# Fitting a helical minibinder to a DUF349 protein

How can a small protein cover an oily patch while accommodating the polar and charged groups around it? This site, on a DUF349 domain-containing protein from Bacteroidota, poses that problem: aromatic and aliphatic side chains lie among asparagines, a glutamate and lysines.

Target sequence: MESVEENFRNLKEFQRRWTEIGFVPLKDKEQVQQRYKEAITRHFEGLKMDDERKNLLRFRNRLDALQQKPRGNQKIKAERERLIGKLKQLENEISLWENNIGFFIKSKNAESMISEVQKKIDDAKARITELEEKIRIIDMHISES

Starting binder: MTKEEKKEILKEYREKSKEMFKAMLDRYNEFKKEGEDPYDMLKAFLQLFKSFTQEYKDKLNED

Here is the predicted structure of the unmutated complex.
Amino acid sequence: MESVEENFRNLKEFQRRWTEIGFVPLKDKEQVQQRYKEAITRHFEGLKMDDERKNLLRFRNRLDALQQKPRGNQKIKAERERLIGKLKQLENEISLWENNIGFFIKSKNAESMISEVQKKIDDAKARITELEEKIRIIDMHISES
Amino acid sequence: MTKEEKKEILKEYREKSKEMFKAMLDRYNEFKKEGEDPYDMLKAFLQLFKSFTQEYKDKLNED
């Protein structure tokens, strides 16, 4: 955790100092800016992966704590059902969105609309992957008990 | 949220709405030219536009 936050602060400070310098020769400027953008992108991707790992660890800890409470098994089952319900809701939303934009795929005036809906579809697919991991963790937790 | 931020969100909504309606009208005219029933396309458009409009309502109300 220290290294993740320190890396983010260091990247922000590097970005600030780079902007303040302003004296990169013009012919090299595009190449240098491209490598800077690539470094920024890689850093944020690493932060995203660390956040996902932390989210799943917190979820495991909540299951362990829930197991210790009265009616823990019932509460874990209810959480599993809640996650499955959300999963099905997202699957239905994706199917509807894909069907609806299908009427407009080749329309030149629809590029912005399709792009925005496709982003929602992609986000929903990422949420489904996260939910599937949590359900798998619940199932492993139950089988280990 | 500032008044200028709200004006920019509303301007964006109006501009994107125009693009969406142009796309719908183009498809509608294609269906009519081919003698096809545009009902399912219009239903799909209304669902897309409703979701788009709700997204902008949420932007205006959350800040």

The binder has 63 residues, so every residue numbered above 90 here is the target's. Binder helices 1 and 2 meet the target's hydrophobic I101, F103, F104 and M113, along with polar N100 and N109 and charged E116 and K120.

All structures and changes in binding are computed from predicted interfaces, not measured. Each step mutates the running best, initially the starting binder, and is compared with it.

## Step 1: D40F and L48K

On helix 2, D40 touches F103, while L48 nestles among N100, I101, F104 and M113. What happens with phenylalanine at 40 and lysine at 48?

Prediction: The modelled interface deteriorates sharply, leaving no reliable placement, and both mutations are dropped. Burying lysine's charge is a plausible cause, though it is not tested alone.

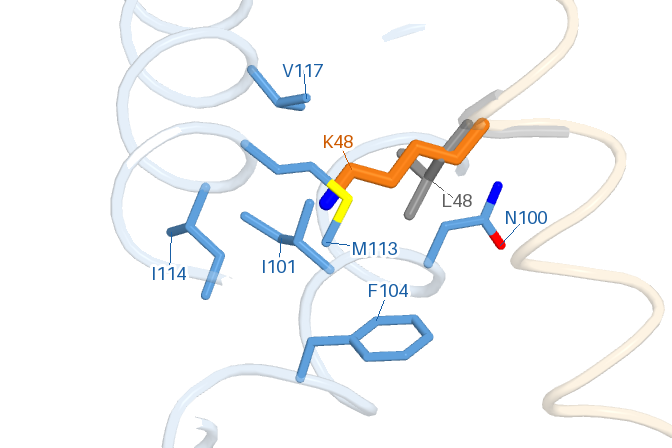
L48K overlaid on the earlier pose, with the old side chain gray, the new one orange and target residues, including I101, F104 and M113, blue. Dashes in these pictures mark polar contacts in a single prediction; a bond that most other predictions lack is treated as absent in the text.

## Step 2: K16R, R27Q, M41F and Q47I

K16 pairs with E116, R27 hydrogen-bonds to F103's backbone, M41 touches F103 and F104, and Q47 hydrogen-bonds to N100. How does replacing all four fare?

Prediction: This is expected to be a far weaker binder and is discarded. Its pose is uncertain, but lost hydrogen bonds or crowding at 41 could contribute.

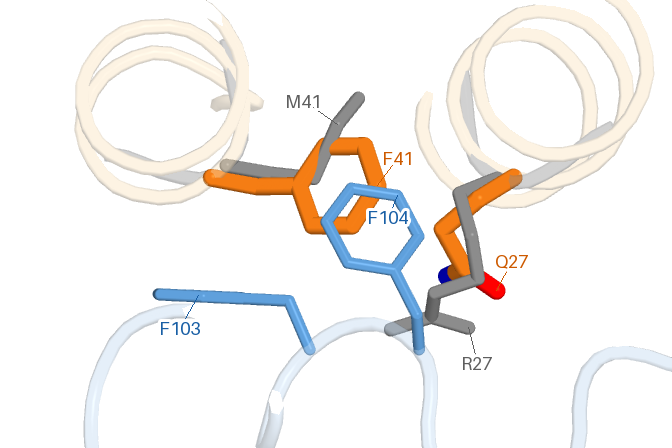
R27Q and M41F overlaid on the earlier pose, beside target F103 and F104.

## Step 3: D40Q

D40 lies against the ring of F103. Does a neutral amide suit that spot better?

Prediction: Computed affinity is essentially unchanged, so the starting binder stays. Q40 also touches F103, suggesting that charge matters little here.

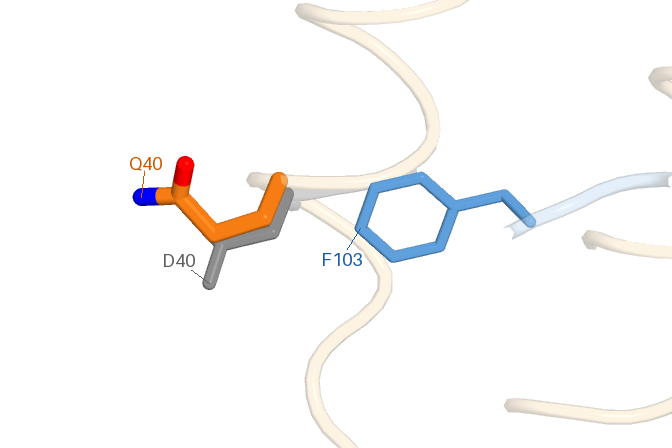
D40Q beside target F103.

## Step 4: E19K

On helix 1, E19 only grazes N109 and S112. What does reversing its charge do?

Prediction: E19K is expected to enhance affinity and joins the running best. K19 merely brushes N109, so the contacts do not explain the gain.

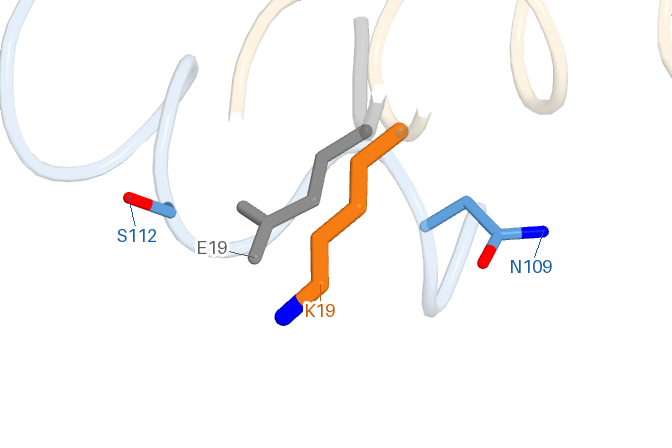
E19K near target N109 and S112.

## Step 5: F31H and D58E

F31 on helix 1 rests against F103, while D58 on helix 2 has no steady partner. What follows from a polar ring and a longer acid?

Prediction: The variant is far inferior by the score, cannot be placed reliably and is set aside. Histidine may cover F103 less well than phenylalanine does.

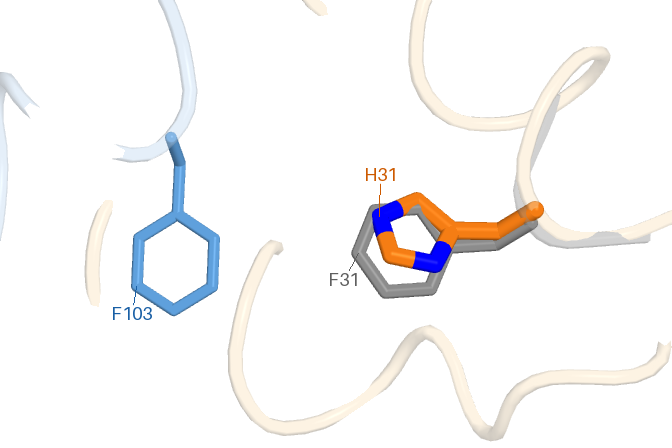
F31H overlaid on the earlier pose, beside target F103.

## Step 6: M20N, F45L, Q47G and E55Q

M20 touches M113, F45 meets F104, and Q47 bonds to N100. E55 pairs with K120 but sits near the negative E116. How do these four mutations balance out?

Prediction: Modelled affinity falls steeply, no dependable pose emerges, and none is kept. Reduced hydrophobic cover and a helix-loosening glycine are possible reasons.

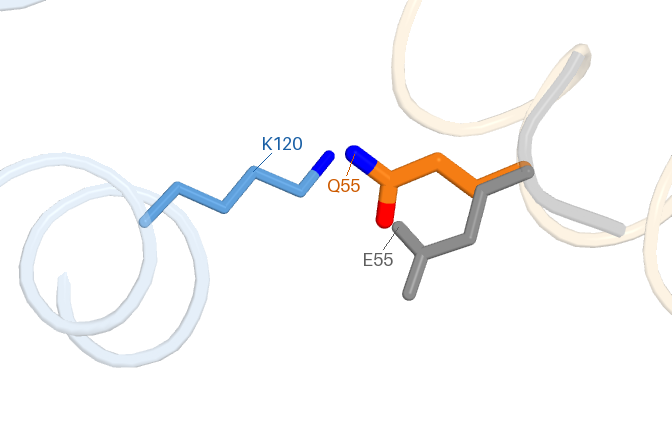
E55Q overlaid on the earlier pose, near target K120.

## Step 7: A44S and L48Y

A44 sits against N100 and F103, one turn from L48 in its largely hydrophobic niche. How will two hydroxyl-bearing side chains do here?

Prediction: The pair is expected to reduce affinity greatly and is dropped. The binding geometry is unresolved, although tyrosine may be too bulky and serine too polar.

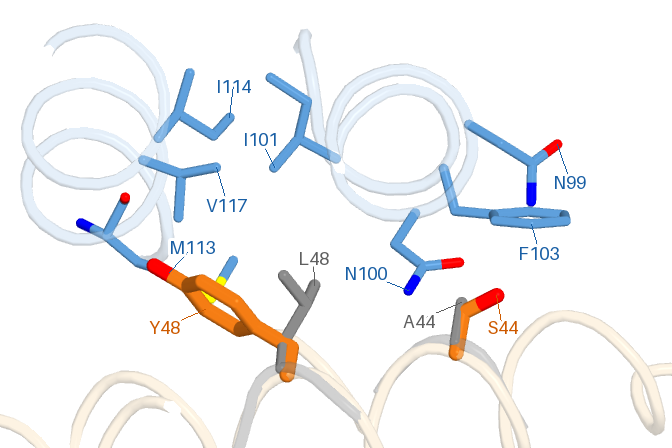
L48Y and A44S overlaid on the earlier pose, near target N100, I101, F103 and M113.

## Step 8: M20F, A23I, R27K and E55L

On helix 1, M20 touches M113, A23 meets N109 and A110, and R27 contacts F103 and F104. Helix 2's E55 pairs with K120. What does this more hydrophobic set do?

Prediction: The modelled interface deteriorates badly and loses its defined pose, so the running best stands. Isoleucine might crowd position 23, and lysine might miss arginine's backbone hydrogen bond.

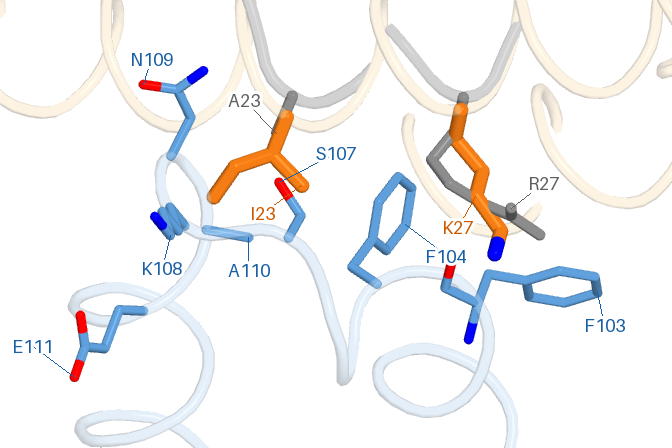
A23I and R27K overlaid on the earlier pose, near target F103, F104, N109 and A110.

## Step 9: L48T

L48 contacts N100, I101, F104 and M113. What if it alone changes, to threonine?

Prediction: Computed affinity falls drastically, with no trustworthy placement, and leucine stays. Shorter and more polar, threonine probably leaves the niche underfilled.

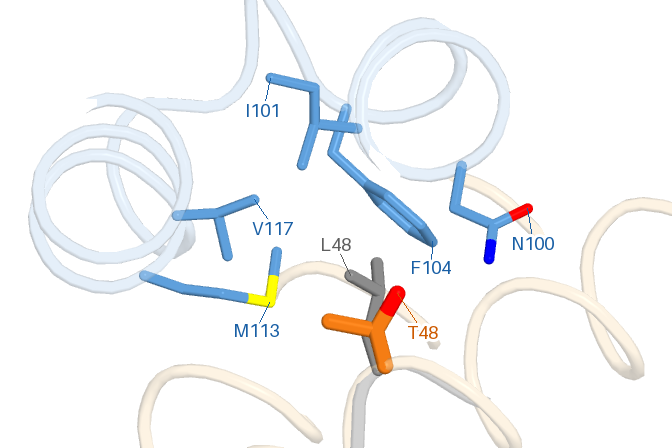
L48T overlaid on the earlier pose, among target N100, I101, F104, M113 and V117.

## Step 10: M20A, D40Q, M41L and S51L

M20 touches M113, D40 meets F103, M41 meets F103 and F104, and S51 now just skims K120. What comes of replacing both methionines, neutralizing 40 and enlarging 51?

Prediction: This is expected to be a stronger binder, and all four mutations carry forward. A20, Q40 and L41 keep their predecessors' partners, while L51 reaches W97, V117 and K120. Elsewhere, M24 gains contact with F104 and F45 with M113, and K16 trades its E116 salt bridge for contact with S112. Broader hydrophobic cover probably helps, but no single mutation can be credited.

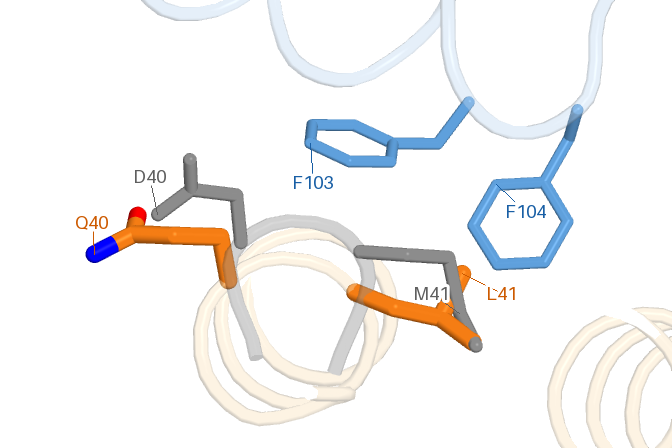
M41L and D40Q beside target F103 and F104.

## Step 11: F49G

F49 on helix 2 leans on M113. What does removing its side chain do?

Prediction: F49G is expected to reduce affinity severely and is rejected. The complex has no clear arrangement, perhaps because glycine both leaves a cavity and loosens the helix.

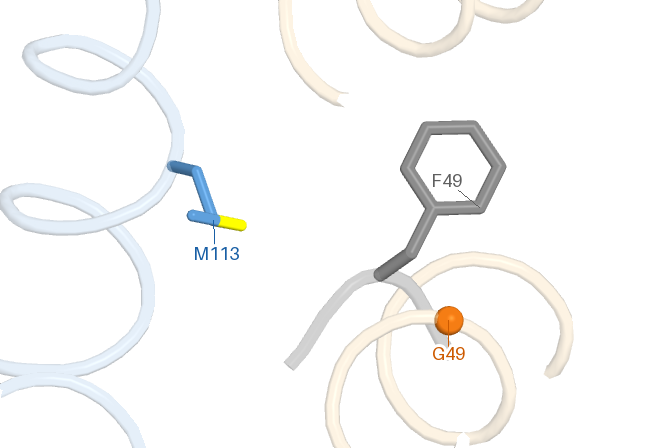
F49G beside target M113.

## Step 12: E36Y, L41F, L51E and E55F

Loop residue E36 has no steady partner. L41 touches F103 and F104, L51 meets W97, V117 and K120, and E55 pairs with K120. Will three aromatics and a new acid suit these places?

Prediction: Far inferior by the score and lacking a credible pose, the variant is discarded. Crowding at 41 or charge on the hydrophobic patch facing 51 could be responsible.

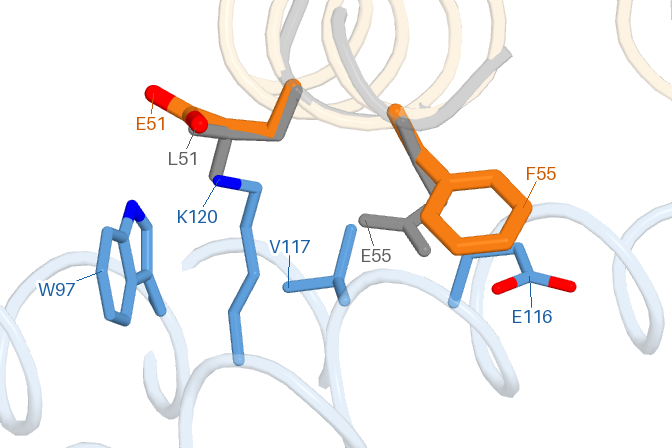
L51E and E55F near target W97, E116, V117 and K120.

## Step 13: F45Y and Q47N

F45 lies against F104 and M113, and Q47 hydrogen-bonds to N100. What if the ring gains a hydroxyl and the amide side chain shortens?

Prediction: Modelled affinity falls, so neither is kept. Y45 retains both partners, but N47 scarcely reaches N100, and M24 loses contact with F104. The missing hydrogen bond may be part of the cost.

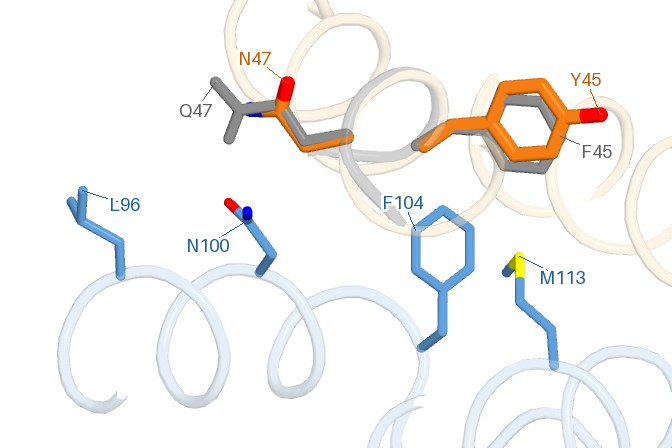
F45Y and Q47N near target N100, F104 and M113.

## Step 14: K19L and A23V

K19 now touches N109, and A23 sits against N109 and A110. How do branched hydrophobic residues fare here?

Prediction: The result is expected to be a much weaker binder, with an uncertain position, and is dropped. As in step 8, position 23 may lack room for branching, though neither step isolates it.

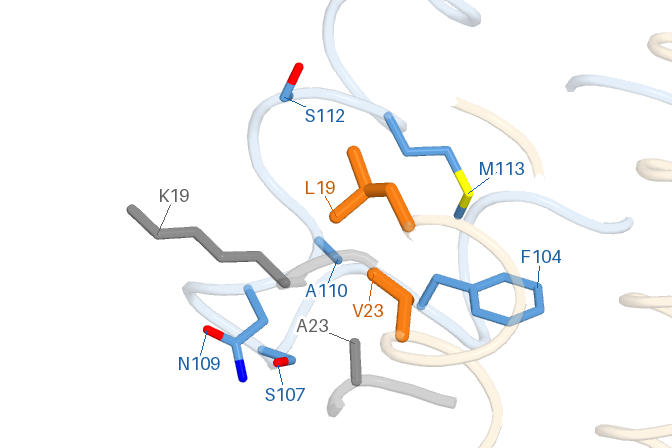
A23V and K19L near target N109, A110 and S112.

## Step 15: L48I

L48 now touches V117 as well as N100, I101, F104 and M113. Does switching to its isomer matter?

Prediction: The modelled interface deteriorates, and leucine remains. I48 keeps the same neighbors and K16 gains a hydrogen bond to S112, but E55 loses its K120 salt bridge. Branching nearer the backbone may shift how the helix sits.

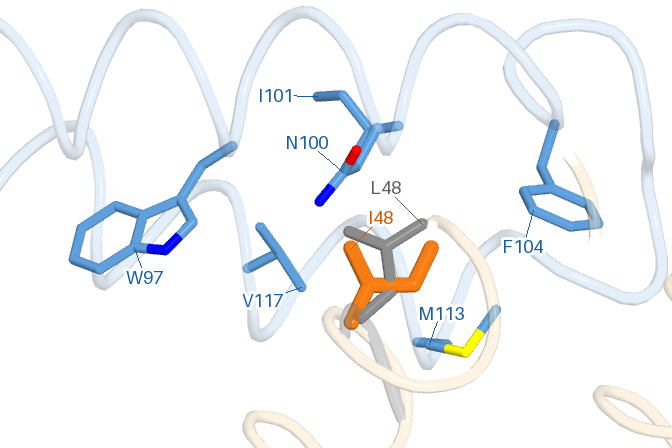
L48I among target N100, I101, F104, M113 and V117.

## Step 16: D26Y, R27M, F45W and F52W

D26 grazes N109, R27 bonds to F103's backbone, F45 meets F104 and M113, and F52 meets M113 and E116. What do three large rings and a methionine bring?

Prediction: Computed affinity falls a long way, no pose is convincing, and the running best holds. The tryptophans may overfill the interface, and methionine's side chain cannot donate arginine's hydrogen bond.

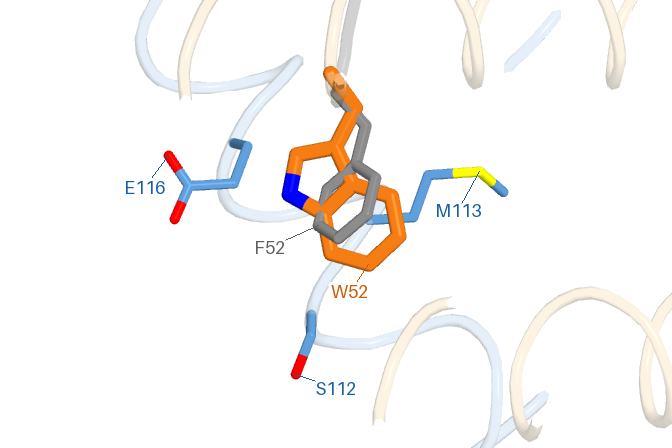
F52W overlaid on the earlier pose, near target S112, M113 and E116.

## Step 17: M24P, L48A, L51Y and E55L

M24 on helix 1 touches F104, L48 fills its niche, L51 covers W97 and V117, and E55 pairs with K120. How does the binder respond to these four mutations?

Prediction: It is greatly inferior by the score, with no settled placement, so all are discarded. Proline probably disrupts helix 1, and alanine may leave a hole at 48.

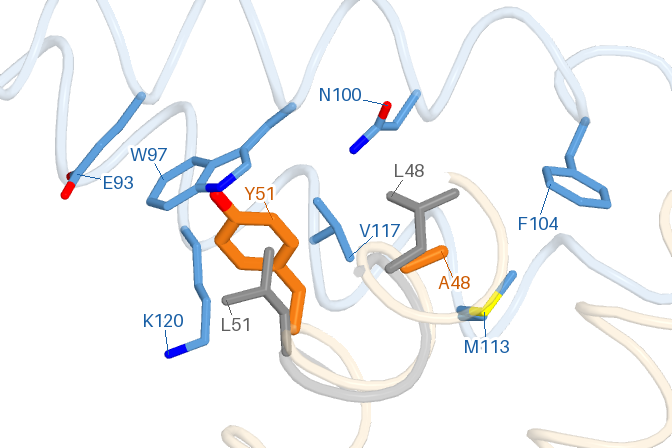
L48A and L51Y overlaid on the earlier pose, near target W97, F104, M113 and V117.

## Step 18: E55S and D58E

E55 pairs with K120 while pressing against the like-charged E116, and D58 has no steady contact. What happens with serine at 55 and a longer acid at 58?

Prediction: The modelled interface improves, and both are kept. S55 hydrogen-bonds to E116 and E58 takes over the K120 salt bridge, although binder K59 comes near the positive K119. Together, the mutations plausibly relieve repulsion at E116 while preserving attraction to K120.

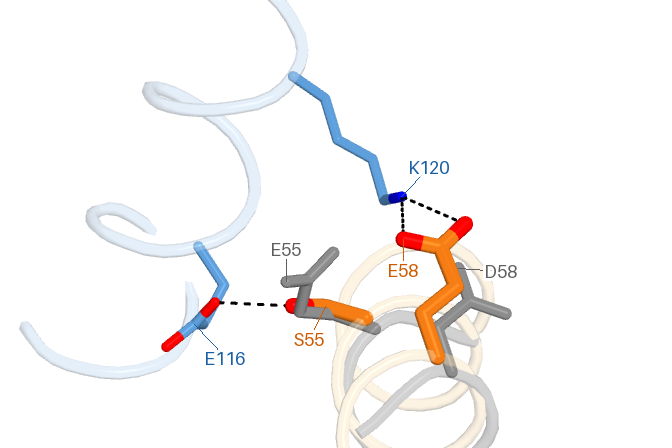
E55S and D58E beside target E116 and K120.

## The final design

The overall best carries E19K, M20A, D40Q, M41L, S51L, E55S and D58E. It is expected to be a far stronger binder than the start, and its interface is confidently predicted.

Final sequence: MTKEEKKEILKEYREKSKKAFKAMLDRYNEFKKEGEDPYQLLKAFLQLFKLFTQSYKEKLNED

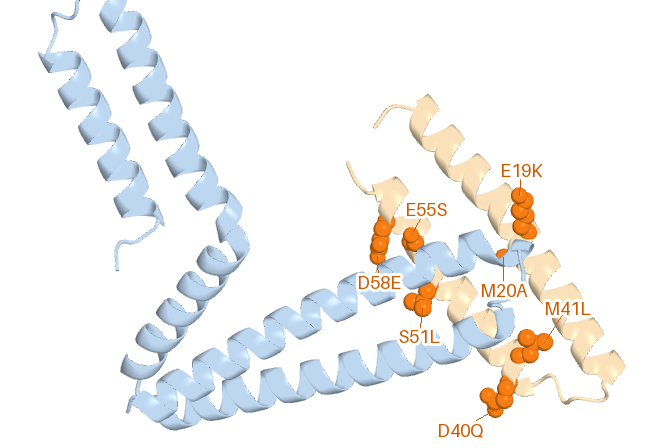
The final complex, with the target pale blue, the binder pale orange and side chains that differ from the start as orange spheres.

## What this target wants

The predictions favor a closely fitted hydrophobic center. The clearest evidence is for binder L48, where even isoleucine does worse, and F49 against target M113. Combined mutations suggest keeping F31, L41, F45 and F52 over target F103, F104 and M113, leucine at 51 toward W97 and V117, and small alanines at 23 and 44.

At the rim, the favored design has lysine at 19 and hydrogen bonds from R27 to F103's backbone, Q47 to N100 and S55 to E116. Salt bridges join E58 to K120 and K59 to E116.

The predictions argue against polar or oversized residues in the center, glycine or proline in the contact helices and, more tentatively, an acid pressed against target E116.